Reading a minibinder interface on an Adineta F-BAR protein

A tryptophan sits in the helical surface of our target, an F-BAR domain-containing protein from Adineta. Its broad indole ring belongs to a patch of leucines and isoleucines with charged side chains nearby. The binder is a helical miniprotein of 75 residues. All structures and binding effects here are model predictions, not experimental findings.

The target: MTEQFRDCFVGEKGYDALKKLMRSGNELCTDIAKCWQERYDVEIAYAKGLRKNSEAFQKLAGRSKGSLVEALTTVSTQTNNESEAHNLLANVLLNKISLPMKNLTDTQSKARKPVNKEN

The starting binder: MSKAEAKIFVYFIFRFLFSGQPELAEKILEALSKELDPDTDEELREIFEKLRDDKGLSPTEKVKLFEEMLDVVSR

Computed backbone of the complex, before any changes:
Amino acid sequence: MTEQFRDCFVGEKGYDALKKLMRSGNELCTDIAKCWQERYDVEIAYAKGLRKNSEAFQKLAGRSKGSLVEALTTVSTQTNNESEAHNLLANVLLNKISLPMKNLTDTQSKARKPVNKEN
Amino acid sequence: MSKAEAKIFVYFIFRFLFSGQPELAEKILEALSKELDPDTDEELREIFEKLRDDKGLSPTEKVKLFEEMLDVVSR
Repeated sequence: MTEQFRDCFVGEKGYDALKKLMRSGNELCTDIAKCWQERYDVEIAYAKGLRKNSEAFQKLAGRSKGSLVEALTTVSTQTNNESEAHNLLANVLLNKISLPMKNLTDTQSKARKPVNKEN
Repeated sequence: MSKAEAKIFVYFIFRFLFSGQPELAEKILEALSKELDPDTDEELREIFEKLRDDKGLSPTEKVKLFEEMLDVVSR
């Protein structure tokens, strides 16, 4: 069991992805780009859920009195700040990782000829 | 090392710092640093230290530093 090696990476899936990238052909790069697109979708959905949750706490604060108002408003504000960070993270992953990798693989795919299909 | 591979290393550095595992992030940084020219490595380490030392960074500020790390390895 390579427990020390697994400590360097996030789970077995993360290690397998890096290993495949190091030995990659165009097909692997396309699949990796898809994984980053899926991560973008996850971050967007999470941010959206956080935004809705923040709004719910803000509504409760509006129906409350005393120190509970301040506490619920603080929770609402911090939840919204977290939502904004995940929206930004999603956009960074899309614009700086996913789209550039997808554009690169699309260019490589157009340049490659299927050897097995041609003859 | 390709720019795409460097970006993946940078993401996992950020993810380990964000999850409170700086020793794992440092191991990945050292592996990445062996593949970078000295100026790029120095700039990357400066940003890494800001994230690691986290003196009250907001979640958004952390993501901005992550974006800077991606820009550094993409040049």

At the outset, the binder's first helix meets the target's Leu18, Trp36 and Leu93, and its second touches Asp7 and Cys8. Its fourth lies along the target from Ala85 to Ile97. Each design modifies the working design, the best so far, and is judged against it.

We begin with Ile8→Val and Lys27→Tyr, at binder residues that rest on the target's Leu18 and Cys8, respectively. Compared with the starting binder, the pair produces looser predicted binding. The model cannot place this variant reliably, so its contacts are unknown. Valine may be too short to fill the space isoleucine does, though the tyrosine could also be responsible.

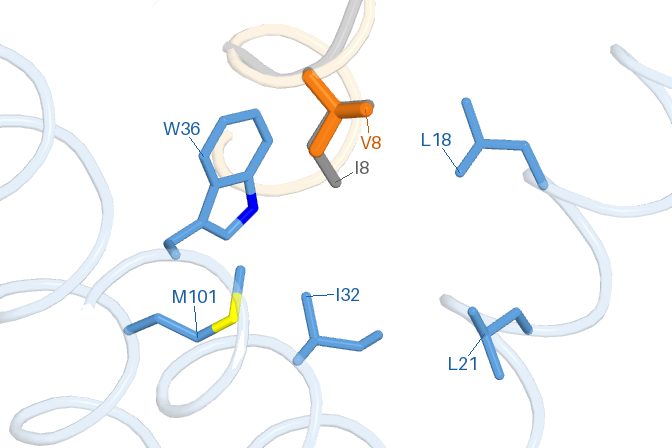
Ile8→Val near the target's Leu18, Ile32 and Trp36, with the old side chain gray, the new one orange and target residues blue. Only one of the repeated predictions is pictured each time, with dashes for its possible hydrogen bonds; the text follows the consensus of the predictions, so the two can differ.

Next come Lys27→Arg, again by the target's Cys8, and Phe66→His, where the phenyl ring lies against the target's Leu89, Val92 and Leu93. These changes are predicted to be strongly detrimental, and no dependable pose emerges. Arginine keeps the charge, so suspicion falls on putting a polar histidine into a greasy patch.

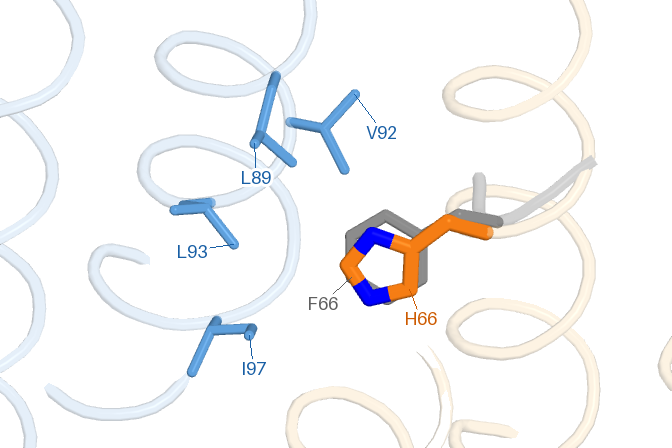
Phe66→His beside the target's Leu89, Val92 and Leu93.

Lys7→Glu alters a binder residue that hydrogen-bonds to the backbone of the target's Lys96, and Val63→Phe alters one nestled among the target's Ala85, Leu88 and Leu89. Introducing them sharply lowers predicted affinity and leaves the pose uncertain. Glutamate cannot donate that hydrogen bond, and phenylalanine may crowd a spot sized for valine.

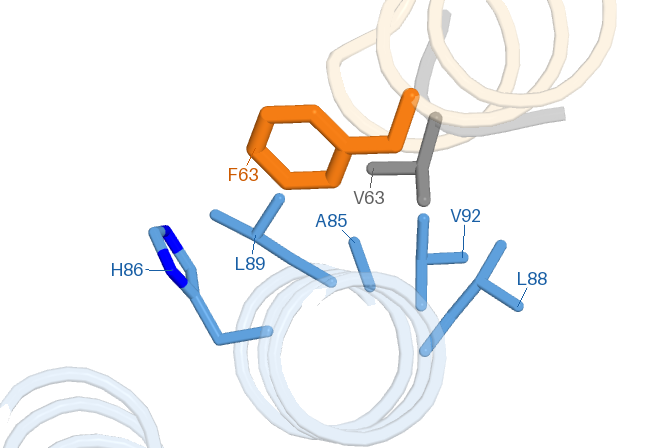
Val63→Phe among the target's Ala85, Leu88 and Leu89.

The binder's Arg15 sits near a like charge, the target's Arg39, while its Leu70 leans on the target's Lys96 and Ile97. The variant with Arg15→Tyr and Leu70→His is predicted to bind much less avidly than the working design. It has no trustworthy pose. Any relief of repulsion may be outweighed by losing leucine's nonpolar contact, or tyrosine may itself fit poorly.

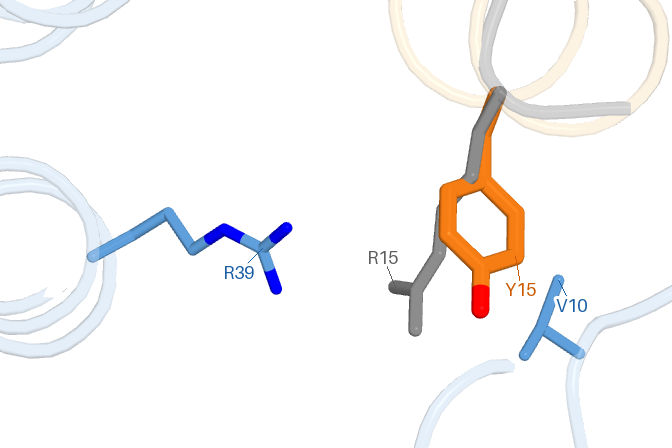
Arg15→Tyr near the target's Val10 and Arg39, with the variant laid onto the earlier design's pose.

Leu24→Val shortens the binder's contact with the target's Asp7, and Asp71→Glu lengthens its salt-bridge partner for the target's Lys96. Together they produce looser predicted binding, without a settled pose. Keeping a charge does not guarantee keeping a salt bridge's geometry, and valine is also less comfortable in a helix than leucine.

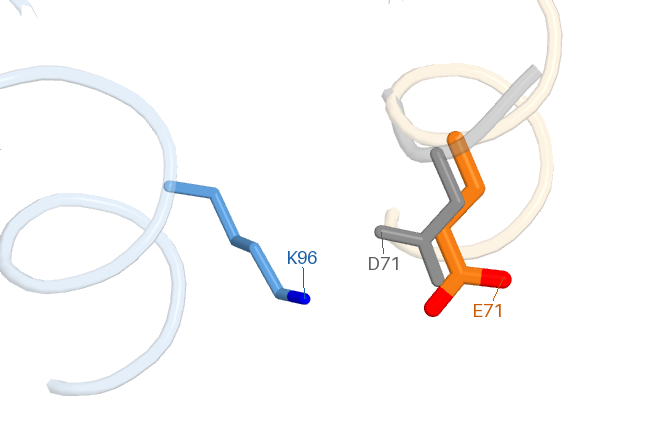
Asp71→Glu beside the target's Lys96.

Ala4→Lys replaces a binder residue that just grazes the target's Met101, and Lys64→Phe replaces one lying against the target's Leu88. The combination is predicted to be detrimental. With no reliable pose, we can only guess that a charge is unwelcome beside methionine, or that a rigid ring substitutes poorly for a flexible lysine.

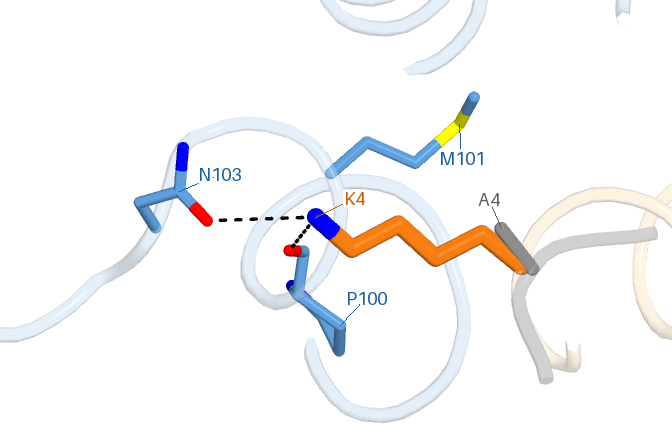
Ala4→Lys near the target's Pro100, Met101 and Asn103.

Lys27→Gln and Phe66→Tyr revisit the contacts with the target's Cys8 and its Leu89, Val92 and Leu93. Introducing them lowers predicted affinity, and the placement is again doubtful. Tyrosine, like histidine, brings a polar group to a nonpolar surface, but both come with a change at binder position 27, so the blame is unresolved.

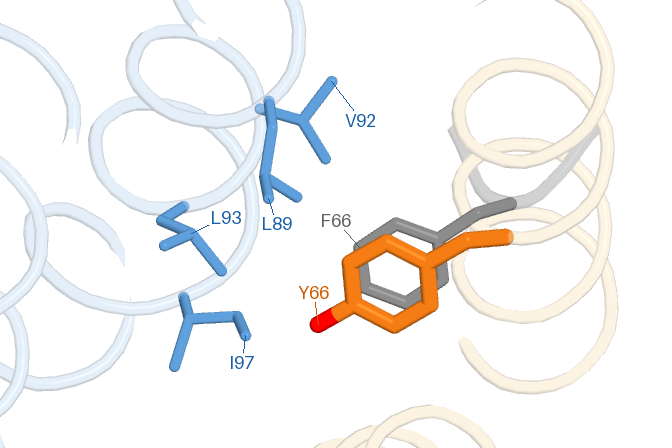
Phe66→Tyr beside the target's Leu89, Val92 and Leu93.

Leu24→Ile and Ile28→Leu both fall in the binder's second helix, where Leu24 touches the target's Asp7 and Ile28 has no consistent partner. This variant is expected to bind less avidly than the working design. It cannot be positioned with confidence, and the contacts do not explain why such mild swaps matter.

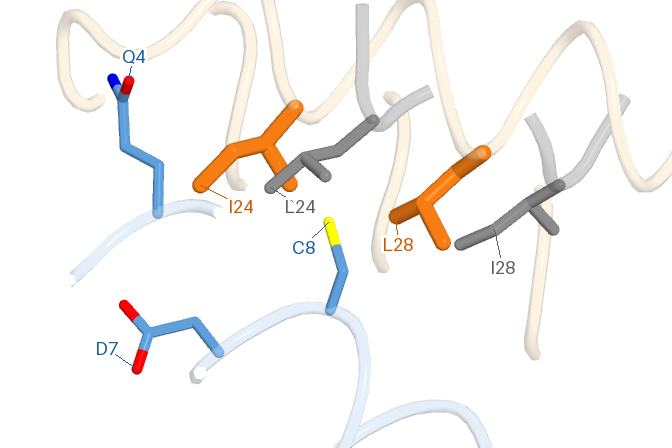
Leu24→Ile and Ile28→Leu near the target's Gln4, Asp7 and Cys8.

Arg15→Tyr returns, next to the target's Arg39, now with Leu70→Gln at the contact with the target's Lys96 and Ile97. The result is much looser predicted binding and no credible pose. Both polar replacements for Leu70 fare badly, which suggests a need for hydrocarbon there, although the shared tyrosine could explain both results.

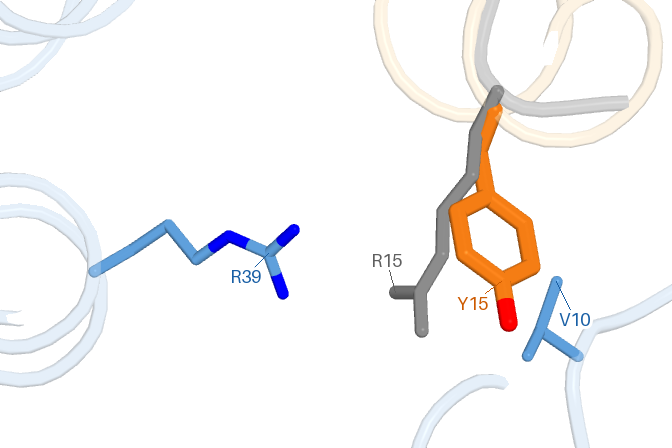
Arg15→Tyr near the target's Val10 and Arg39, shown on the earlier design's pose.

Ile8→Phe and Phe9→Tyr change neighboring binder residues that both rest on the target's Leu18. They are predicted to be highly beneficial, and this becomes the working design. The pose shifts: Phe8 now packs against the target's Ile32 and Trp36, while Tyr9 has no lasting contact. A large ring plausibly covers this hydrophobic surface better than isoleucine or valine can, though Tyr9 may help the binder reposition.

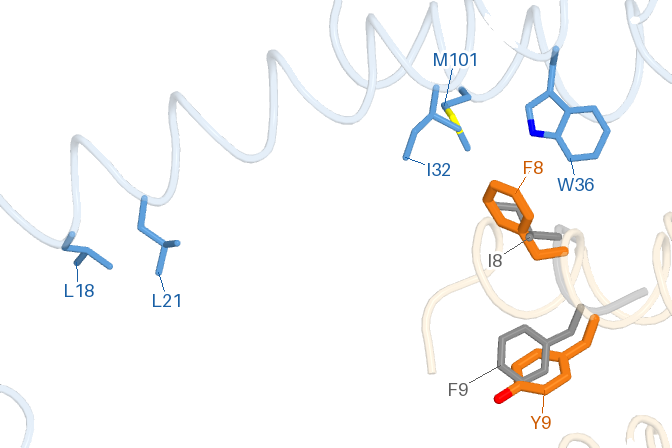
Ile8→Phe and Phe9→Tyr with the target's Leu18, Ile32 and Trp36.

From this new base, Ala4→Phe enlarges the residue skimming the target's Met101, and Tyr11→Phe removes a hydroxyl from the ring on the target's Trp36 and Leu93. Introducing both keeps predicted affinity about the same, so neither is carried forward. Phe4 reaches the target's Pro100, Met101 and Leu104, and Phe11 keeps the tyrosine's packing partners. A gain at one position may cancel a loss at the other, or both may matter little.

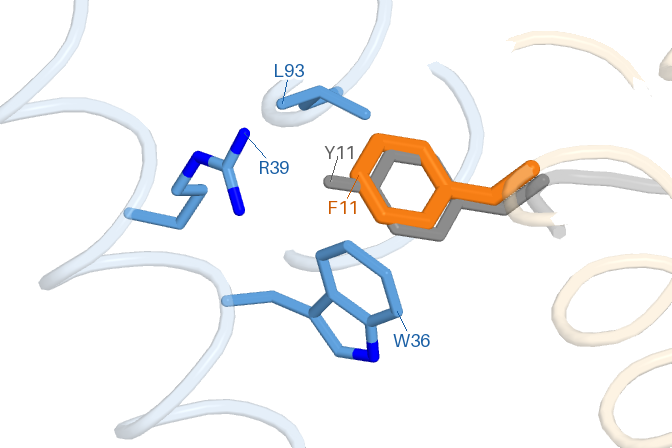
Tyr11→Phe beside the target's Trp36, Arg39 and Leu93.

Val63→Phe, at the contact with the target's Leu88 and Leu89, is now paired with Asp71→Trp, at the salt bridge to the target's Lys96. The variant is expected to bind far less avidly than the working design, and its pose is unresolved. Crowding at position 63 would fit both designs with that phenylalanine, but tryptophan also removes a charge pair.

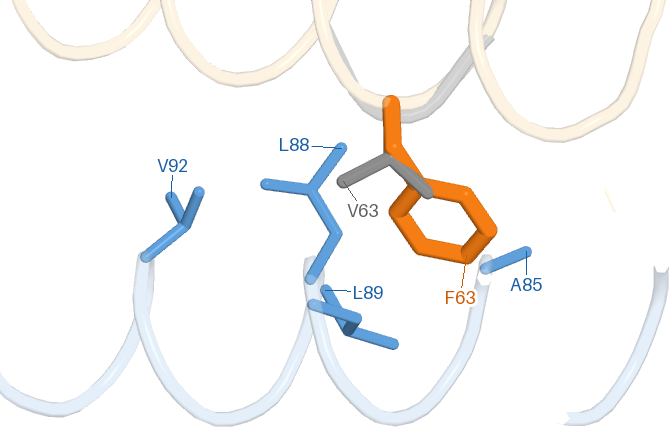
Val63→Phe near the target's Ala85, Leu88 and Leu89, overlaid on the earlier design's pose.

Phe8→Ala takes away the ring on the target's Ile32 and Trp36, while Asp71→Asn neutralizes the partner of the target's Lys96. The pair produces much looser predicted binding, with no firm placement. Alanine probably leaves the hydrophobic surface uncovered, and asparagine cannot form a salt bridge; either could be costly.

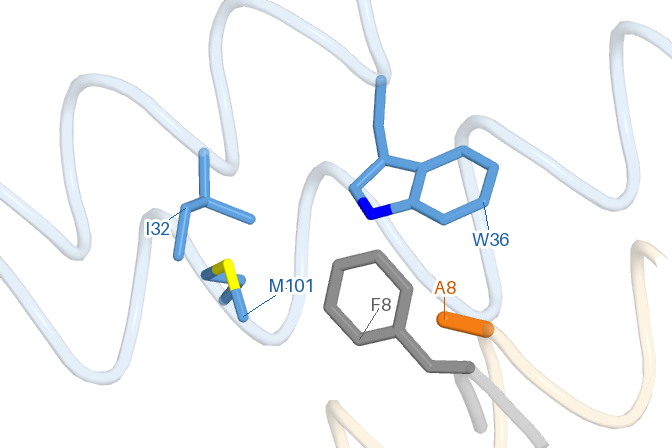
Phe8→Ala beside the target's Ile32, Trp36 and Met101.

Ala4→Phe, by the target's Met101, is tried again with Thr60→Val, where threonine only brushes the target's Glu84, Ala85 and Leu88. These changes are predicted to be beneficial, and both enter the working design. Phe4 covers the target's Pro100, Met101 and Leu104, and Val60 settles against its Glu84 and Ala85. The binder's Phe8 also gains the target's Met101, while its Leu70 loses Ile97. Firmer nonpolar packing at both ends of the site is a likely reason, though neither change is tested alone.

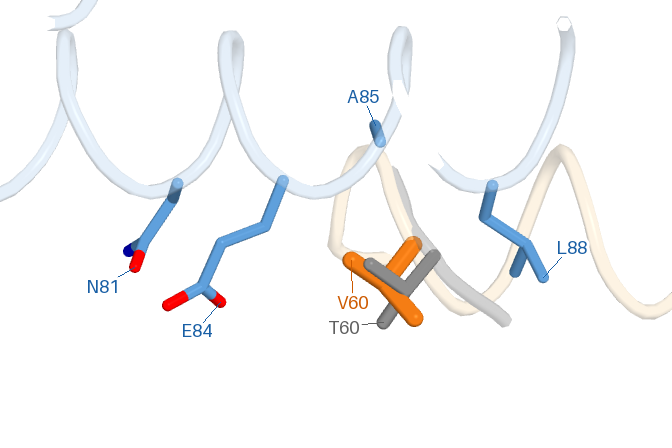
Thr60→Val near the target's Glu84, Ala85 and Leu88.

Lys7→Ala removes the hydrogen-bond donor to the target's Lys96 backbone, and Pro59→Lys replaces a binder residue resting on the target's Glu82. Introducing them lowers predicted affinity. Lys59 forms a salt bridge with Glu82, and Ala7 and Leu70 touch the target's Ile97, but the pose shifts. The binder's Phe8 leaves the target's Met101, Phe14 leaves Leu89, and Tyr11 loses a hydrogen bond to Arg39. The new charge pair apparently cannot repay these losses.

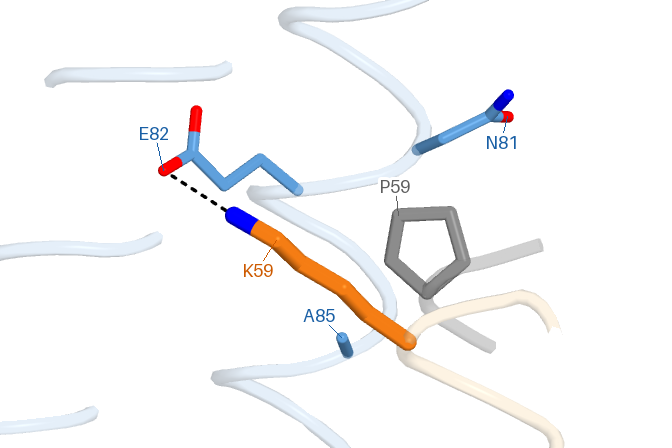
Pro59→Lys near the target's Asn81, Glu82 and Ala85.

Phe12→Ser changes a binder residue with no regular target contact, and Glu67→Ser changes one that touches the target's Val92 and forms a salt bridge with its Lys96. The variant is predicted to bind more avidly than the working design, and replaces it. Ser67 keeps Val92 and hydrogen-bonds to Lys96, while Ser12 remains without a steady partner. The binder's Leu70 regains the target's Ile97, and its Pro59 leaves Glu82. With Asp71 still supplying a negative charge, the smaller serine may let the helix seat better, though Ser12 could contribute indirectly.

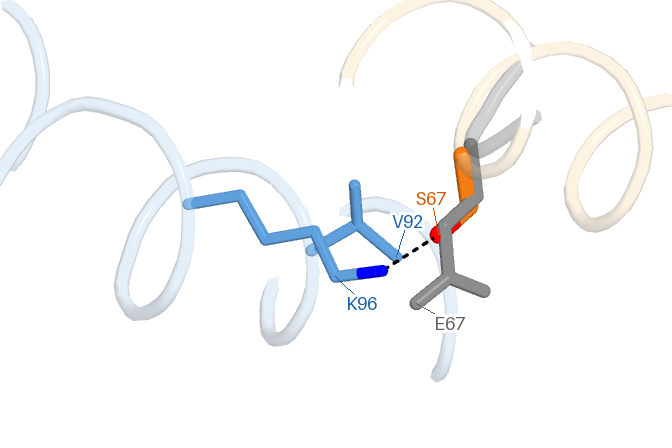
Glu67→Ser beside the target's Val92 and Lys96.

This last design is the best overall, with a confidently modelled interface and much stronger predicted binding than the start. It carries Ala4→Phe, Ile8→Phe, Phe9→Tyr, Phe12→Ser, Thr60→Val and Glu67→Ser.

The final binder: MSKFEAKFYVYSIFRFLFSGQPELAEKILEALSKELDPDTDEELREIFEKLRDDKGLSPVEKVKLFSEMLDVVSR

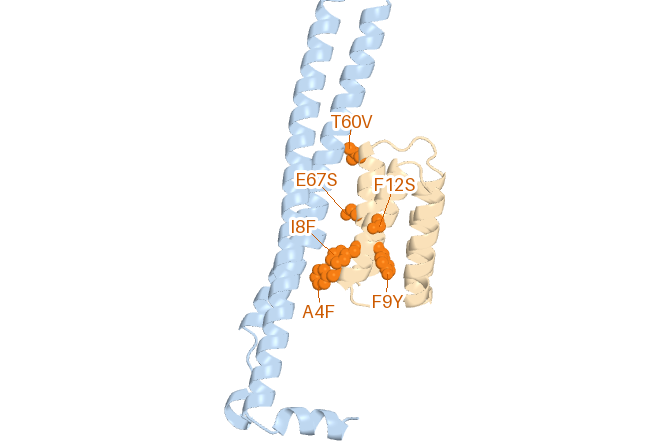
The final complex, with the target pale blue, the binder pale orange and side chains that differ from the start as orange spheres.

Remembering that every change comes paired with another, the predictions favor aromatic rings on the binder's first helix: Phe8 on the target's Ile32, Trp36 and Met101, Tyr11 on its Trp36 and Leu93, and Phe4 on its Pro100 and Met101. On the fourth helix, they favor compact valines at 60 and 63 around the target's Ala85, Phe66 on its Leu89, Val92 and Leu93, and Leu70 on its Ile97. The target's Lys96 is the polar anchor, served by the binder's Lys7 at its backbone, a small hydrogen-bonding Ser67 and a negative Asp71. The predictions argue against shrinking binder position 8, a bulky ring at 63, polar groups at 66 or 70, replacing Lys7 or Asp71, and buying a peripheral salt bridge at the cost of central packing.